User: The target is the FKBP-type PPIase domain of trigger factor from Rickettsia conorii.

Target sequence: GDQVTIDAIGYIKEKAFEDGKLNDFKVIIGSNALIPGFEKQLIGSKTGSKVDVNVTFPENYHAKDLAGKDARFVVQIKAVHTAEPT

Starting minibinder: SMVEEYFKILEDFLRKKGLSEKEVKKLIKKARKFAGHPKFDKALKELAEYVLKNPDISKKEAEKQMRNLIAAGALLPN

A model of the two together, with the target as the first chain:
Amino acid sequence: GDQVTIDAIGYIKEKAFEDGKLNDFKVIIGSNALIPGFEKQLIGSKTGSKVDVNVTFPENYHAKDLAGKDARFVVQIKAVHTAEPT
Amino acid sequence: SMVEEYFKILEDFLRKKGLSEKEVKKLIKKARKFAGHPKFDKALKELAEYVLKNPDISKKEAEKQMRNLIAAGALLPN
């Protein structure tokens, strides 16, 4: 899938949380490297756009301080690279 | 273990870039809580290899890569 480079800040109940801050972070769409729903909300985004990504962490999530919480990530799309065919 | 070897590579690299021992220990401790997750261990390996291949990256870039590793661990699927 396409590779997107993002900045993001994650909020829980409108308070930014430290481990939710991403800078020049690369996401490969379809890789399933991140929690479900995160990558799909980036599909179709254009370079320079800002996207709200909403996710709910599972109750049994490995990051205990995030388990069961709703988070909103304000995502800035910095670059989109189309994956080359194999 | 290979995971511990990758953490040692990152610790040594961060020290060489001028982070204090306290800062290095804090970053490594945060990252270590995700060790054992297959996707995290892969990202950890990739970062360790990256810093070995790119010894001249700035202190700011090294800190950014380390913080992104930690954030990736917090965002991984179960």

All structures and binding outcomes here are computed, not measured. What does L75W/L76Y do to the binder?

Reply: The pair is predicted to be neutral, so the starting design remains the template. On binder helix 4, L75 rests against target L22, F57 and F73. Tryptophan trades target F57 for I6, A8, L34 and F38, and loses a backbone hydrogen bond to target Y61. In the following loop, Y76 makes the same backbone bond to target Y61 as L76.

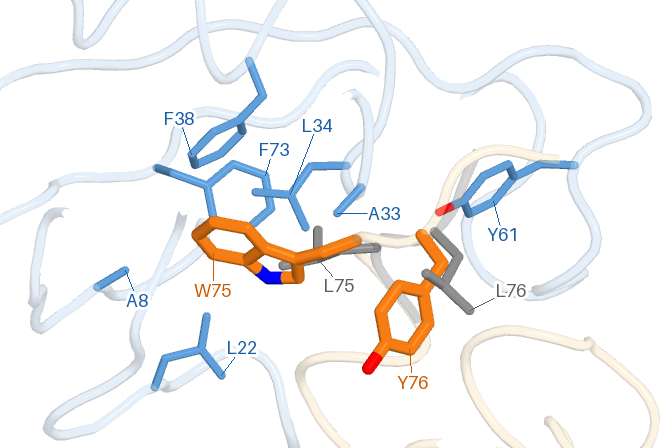
L75W/L76Y, with old side chains in gray, new ones in orange and target residues, including L22, F38 and Y61, in blue. Only one of the repeated predictions is pictured each time, with dashes for its possible hydrogen bonds; the text goes by what most predictions agree on, which may be fewer bonds.

User: What about A74L?

Reply: Predicted affinity rises, and this variant becomes the template. On helix 4, A74 offers only a backbone hydrogen bond to target Y61. Leucine keeps it and reaches target D19 and L66, while binder K30 also settles against D19. The larger side chain probably covers surface that alanine leaves open.

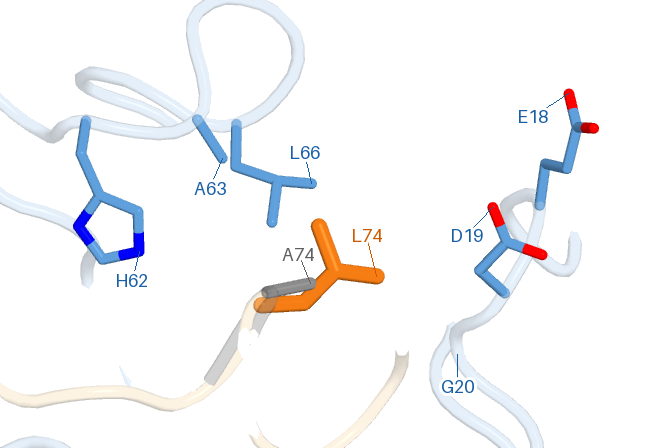
A74L beside target D19, H62 and L66.

User: How does K26E/L75I/P77N fare?

Reply: It is expected to help, and all three edits enter the template. I75 keeps target L34 and F73 and exchanges F38 for L22. In the loop, P77 lies against target A33 and L34; asparagine touches L34 and I35 and hydrogen bonds to the backbones of target N32 and A33. Unlike proline, it has a backbone NH to donate. On helix 2, K26 only grazes target E18, and E26 has no lasting contact. The credit cannot be assigned to one edit.

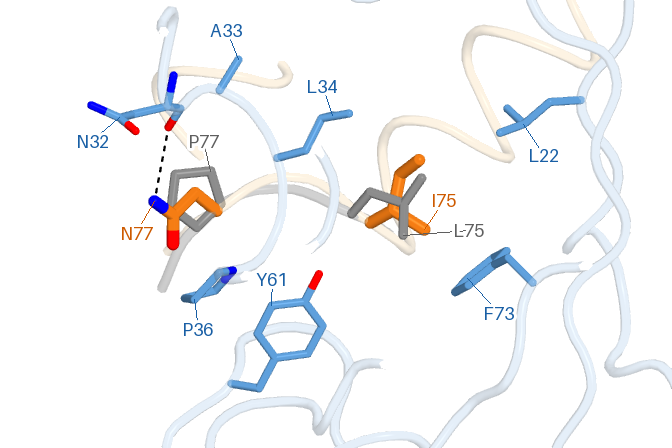
L75I/P77N with target L22, N32, A33, L34 and F73.

User: And E5K/L19I/I75L?

Reply: The modelled interaction gets weaker, so the template stays. Binder positions 5, on helix 1, and 19, in a loop, have no stable target contact. L75 gains target F38, F57 and a backbone bond to Y61, but leaves L34. Binder L74 also loses target F17, and binder E26 sits near the like-charged target E18. Isoleucine's shape may suit this hydrophobic pocket better, though the other edits could act indirectly.

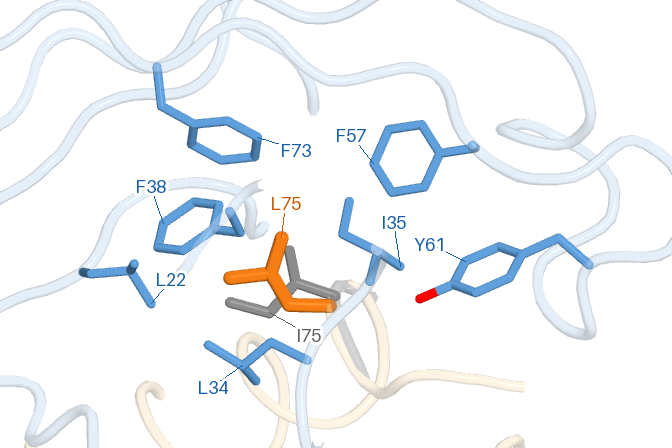
I75L among target L22, L34, F38, F57 and F73.

User: What happens with K64Y/N77V?

Reply: Predicted affinity falls sharply, and neither edit is kept. On helix 4, K64 forms a salt bridge with target D24, which tyrosine replaces with hydrogen bonds. V77 retains the backbone bond to target A33 and touches Y61, but its side chain cannot bond to target N32. Either polar loss could matter.

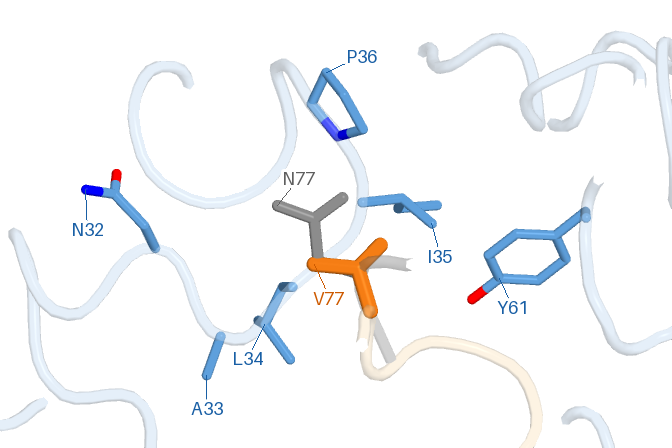
N77V near target N32, A33, L34 and Y61.

User: What about K30Y/I75V/N77L?

Reply: This is predicted to be strongly deleterious, leaving the template unchanged. The binder cannot be placed reliably, so only the old contacts offer clues. Tyrosine removes the helix 2 charge that pairs with target E18 and D19, valine shortens the pocket residue, and leucine lacks the amide that bonds to target N32.

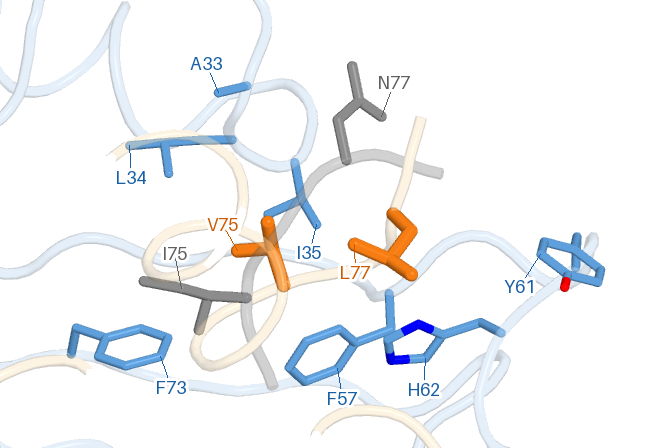
I75V/N77L with target A33, L34, I35 and F73.

User: What does H37L/K42R/A72L do?

Reply: It is expected to help slightly and becomes the template. Loop residue L37 touches target H62, as histidine does, and L72 on helix 4 takes over alanine's contact with target F25. Position 42, on helix 3, stays off the interface. Leucine may cover those rings better, and binder K39 gains a bond to the target N32 backbone, but no edit is isolated.

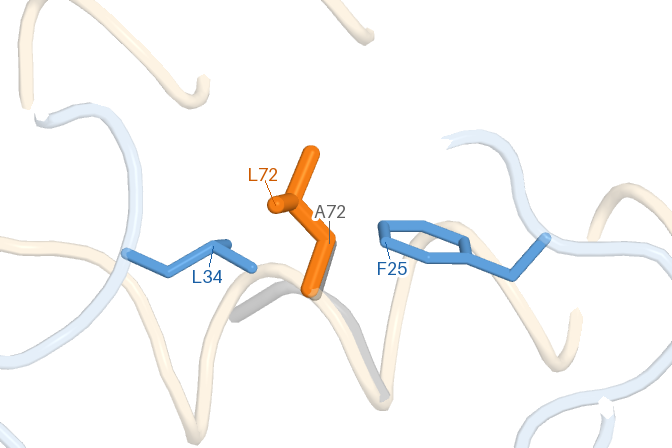
A72L beside target F25 and L34.

User: And F34N/L74M/I75F?

Reply: The combination is expected to hurt and is dropped. On helix 2, F34 leans on target H62, which asparagine hardly reaches. M74 adds target F17 and G20 but loses its backbone bond to Y61. F75 spreads to target A8, G20, L22 and F38 while leaving L34, and binder K30 loses its salt bridge to target E18. The added bulk apparently does not repay these losses.

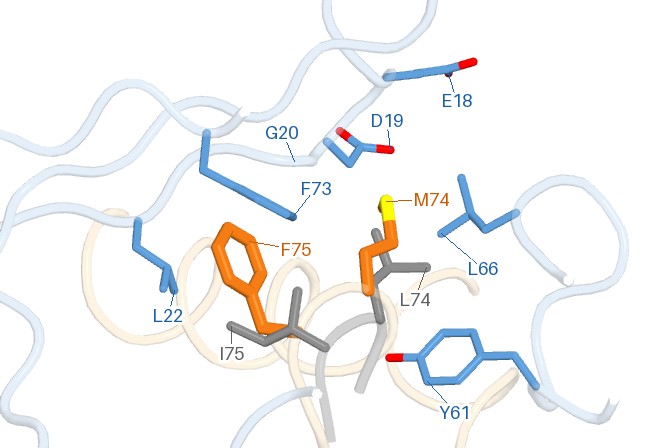
L74M/I75F with target D19, L22, Y61, L66 and F73.

User: How about F34S/A71L/N77M?

Reply: The modelled interaction gets much weaker, so the template holds. S34 nearly lets go of target H62. On helix 4, L71 extends alanine's contact with target L22 to G20 and K21. M77 reaches target P36 and P58 but gives up the N32 hydrogen bond, and binder I75 loses target F73. The larger side chains may disturb the fit around the pocket.

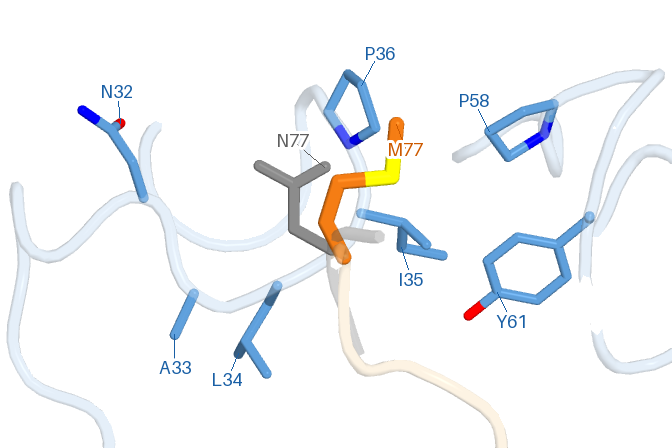
N77M near target N32, L34, P36 and P58.

User: What comes of L37S/N68Q?

Reply: Predicted affinity falls steeply, and both edits are discarded. S37 no longer holds target H62. On helix 4, N68 bonds to the backbone of target N23 and lies against F25; the longer glutamine keeps the bond but leaves F25. Binder K64 also loses its salt bridge to target D24, and binder A71 loses target L22, suggesting a shifted helix.

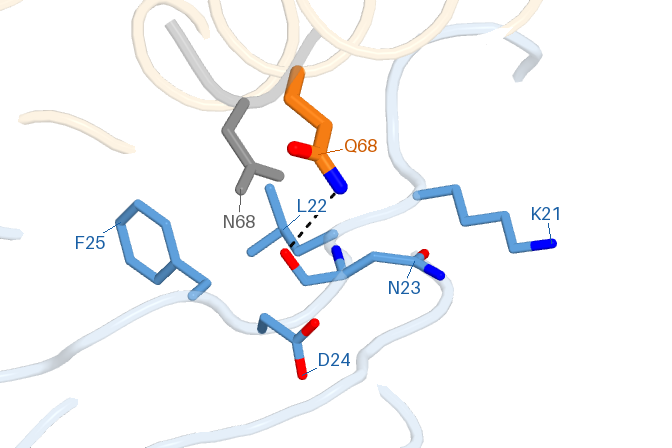
N68Q along target L22, N23, D24 and F25.

User: And N68Q/L74Y/I75L?

Reply: It is expected to hurt badly, and the template is retained. Q68 bonds to the backbone of target F25 instead of N23. Y74 adds target A63, while L75 leaves target L34 for L22 and F25. Binder K39 and N77 both lose their bonds to target N32. Glutamine at 68 is again a suspect, but it is not tested alone.

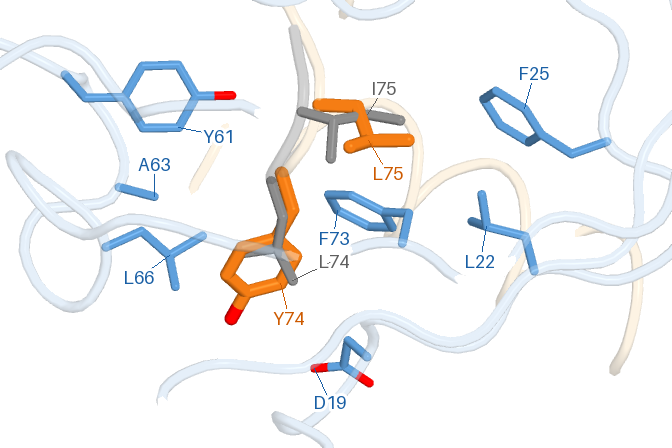
L74Y/I75L with target D19, L22, F25, A63 and F73.

User: What does F34N/N68M/A71E do?

Reply: The modelled interaction becomes far weaker, and nothing carries forward. No dependable bound arrangement emerges. The edits remove the ring against target H62 and the amide bonded to target N23, and put a charge where alanine meets the hydrophobic target L22. Any of these could be costly.

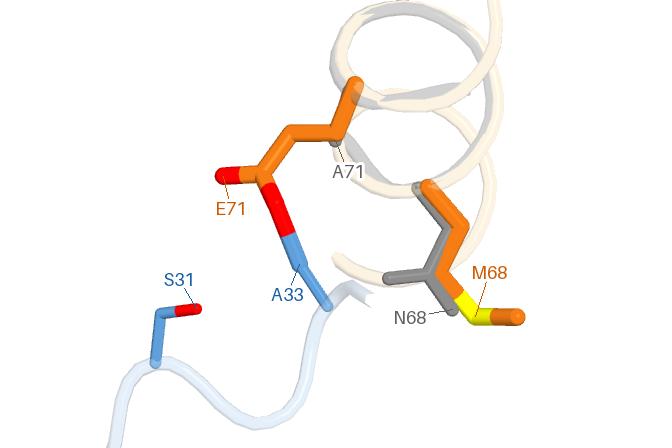
N68M/A71E with target S31 and A33, the old binder superimposed on the new pose.

User: What about N68T/L74S/N78Y?

Reply: This variant is predicted to be highly deleterious and is set aside. Its placement is too uncertain to read new contacts. Threonine may fall short of target N23, serine lacks leucine's nonpolar bulk against target L66, and tyrosine replaces the terminal asparagine that bonds to target H62.

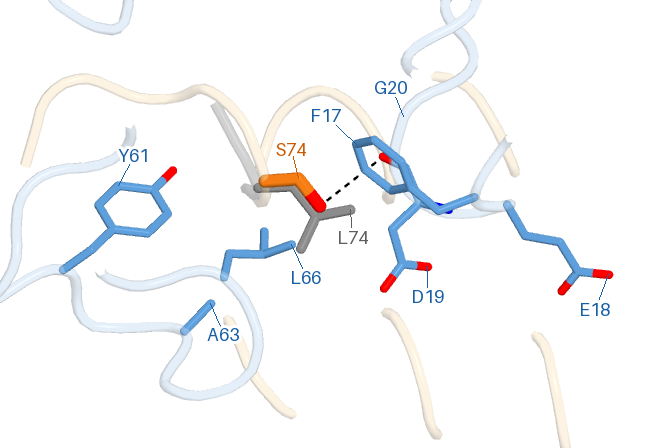
L74S near target F17, D19 and L66.

User: How does L37Y/R42K/I75L fare?

Reply: Predicted affinity falls, so the template stands. Y37 still touches target H62, and position 42 remains without a partner. L75 gains target L22, F57 and a backbone bond to Y61 but again leaves L34, while binder K39 and N77 lose their bonds to target N32. This adds to the indirect case for isoleucine.

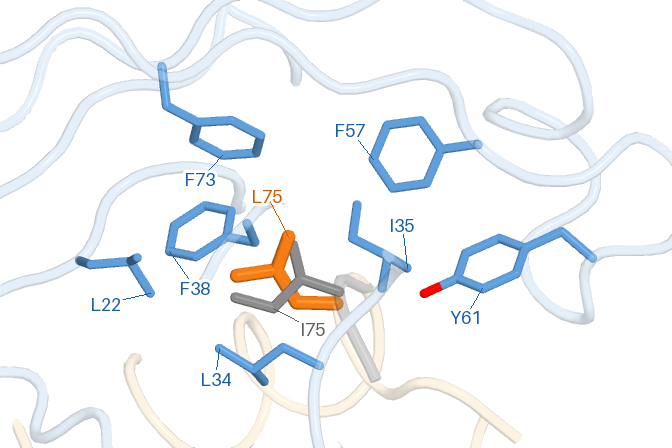
I75L with target L22, L34, F57 and Y61.

User: And L10V/N78D?

Reply: The pair is predicted to be slightly beneficial and joins the template. Position 10, on helix 1, has no persistent target contact before or after. N78 touches and hydrogen bonds to target H62, whereas D78 holds nothing steadily. The contacts do not explain the gain.

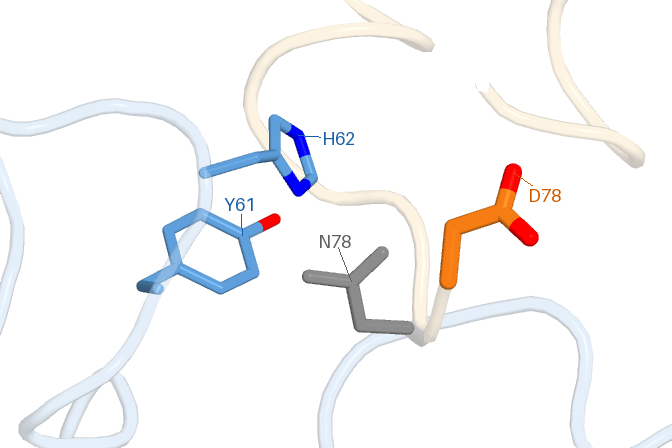
N78D beside target Y61 and H62.

User: What happens with L37Y/L72I/L74Y?

Reply: It is expected to hurt considerably and is not adopted. Y37 and I72 keep their respective partners, target H62 and F25. Y74 trades target D19 for A63, and binder N68 loses target F25. Both variants containing Y74 fare poorly, so the ring may be too bulky, though each carries other edits.

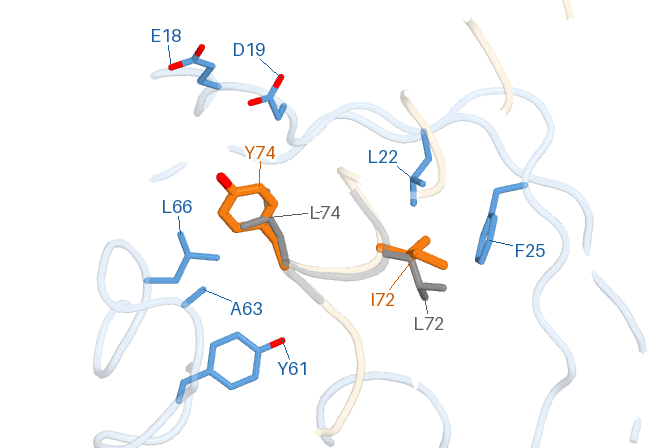
L72I/L74Y with target D19, F25, A63 and L66.

User: Which design is best overall, and what does this target want?

Reply: The best carries L10V/K26E/H37L/K42R/A72L/A74L/L75I/P77N/N78D, with a confidently modelled interface and predicted binding far stronger than at the start.

Its sequence: SMVEEYFKIVEDFLRKKGLSEKEVKELIKKARKFAGLPKFDRALKELAEYVLKNPDISKKEAEKQMRNLIALGLILND

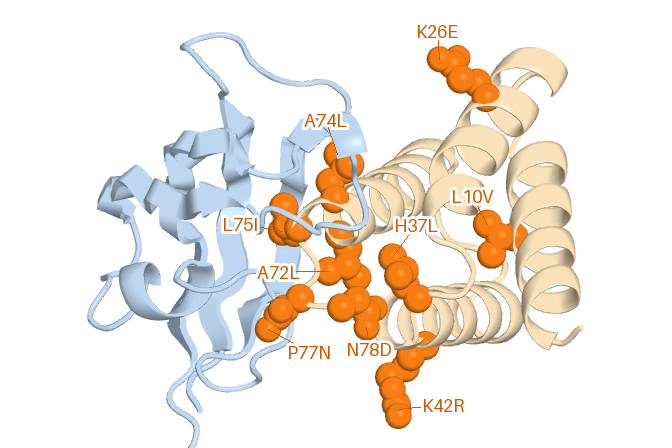
The final complex, with the target pale blue, the binder pale orange and side chains that differ from the start as orange spheres.

The predictions favor an interface carried by binder helix 4 and the following loop, whose backbone bonds to target A33, I35, Y61 and H62. Leucine at 74, against target F17, D19 and L66, is the only gain isolated by a single edit. Combined edits point to isoleucine at 75 against target L34 and F73, leucine at 72 on target F25, a small alanine at 71 by target L22, and asparagines at 68 and 77 along the target backbone.

Around that core, they favor lysines at 30 and 64 facing target E18, D19 and D24, and hydrophobic residues at 34 and 37 on target H62. They disfavor variants that remove those charges, put small polar residues at 34 or 37, or replace N68 or N77. Aromatic residues at 74 or 75 appear in no variant predicted to improve binding, even when they touch more of the target.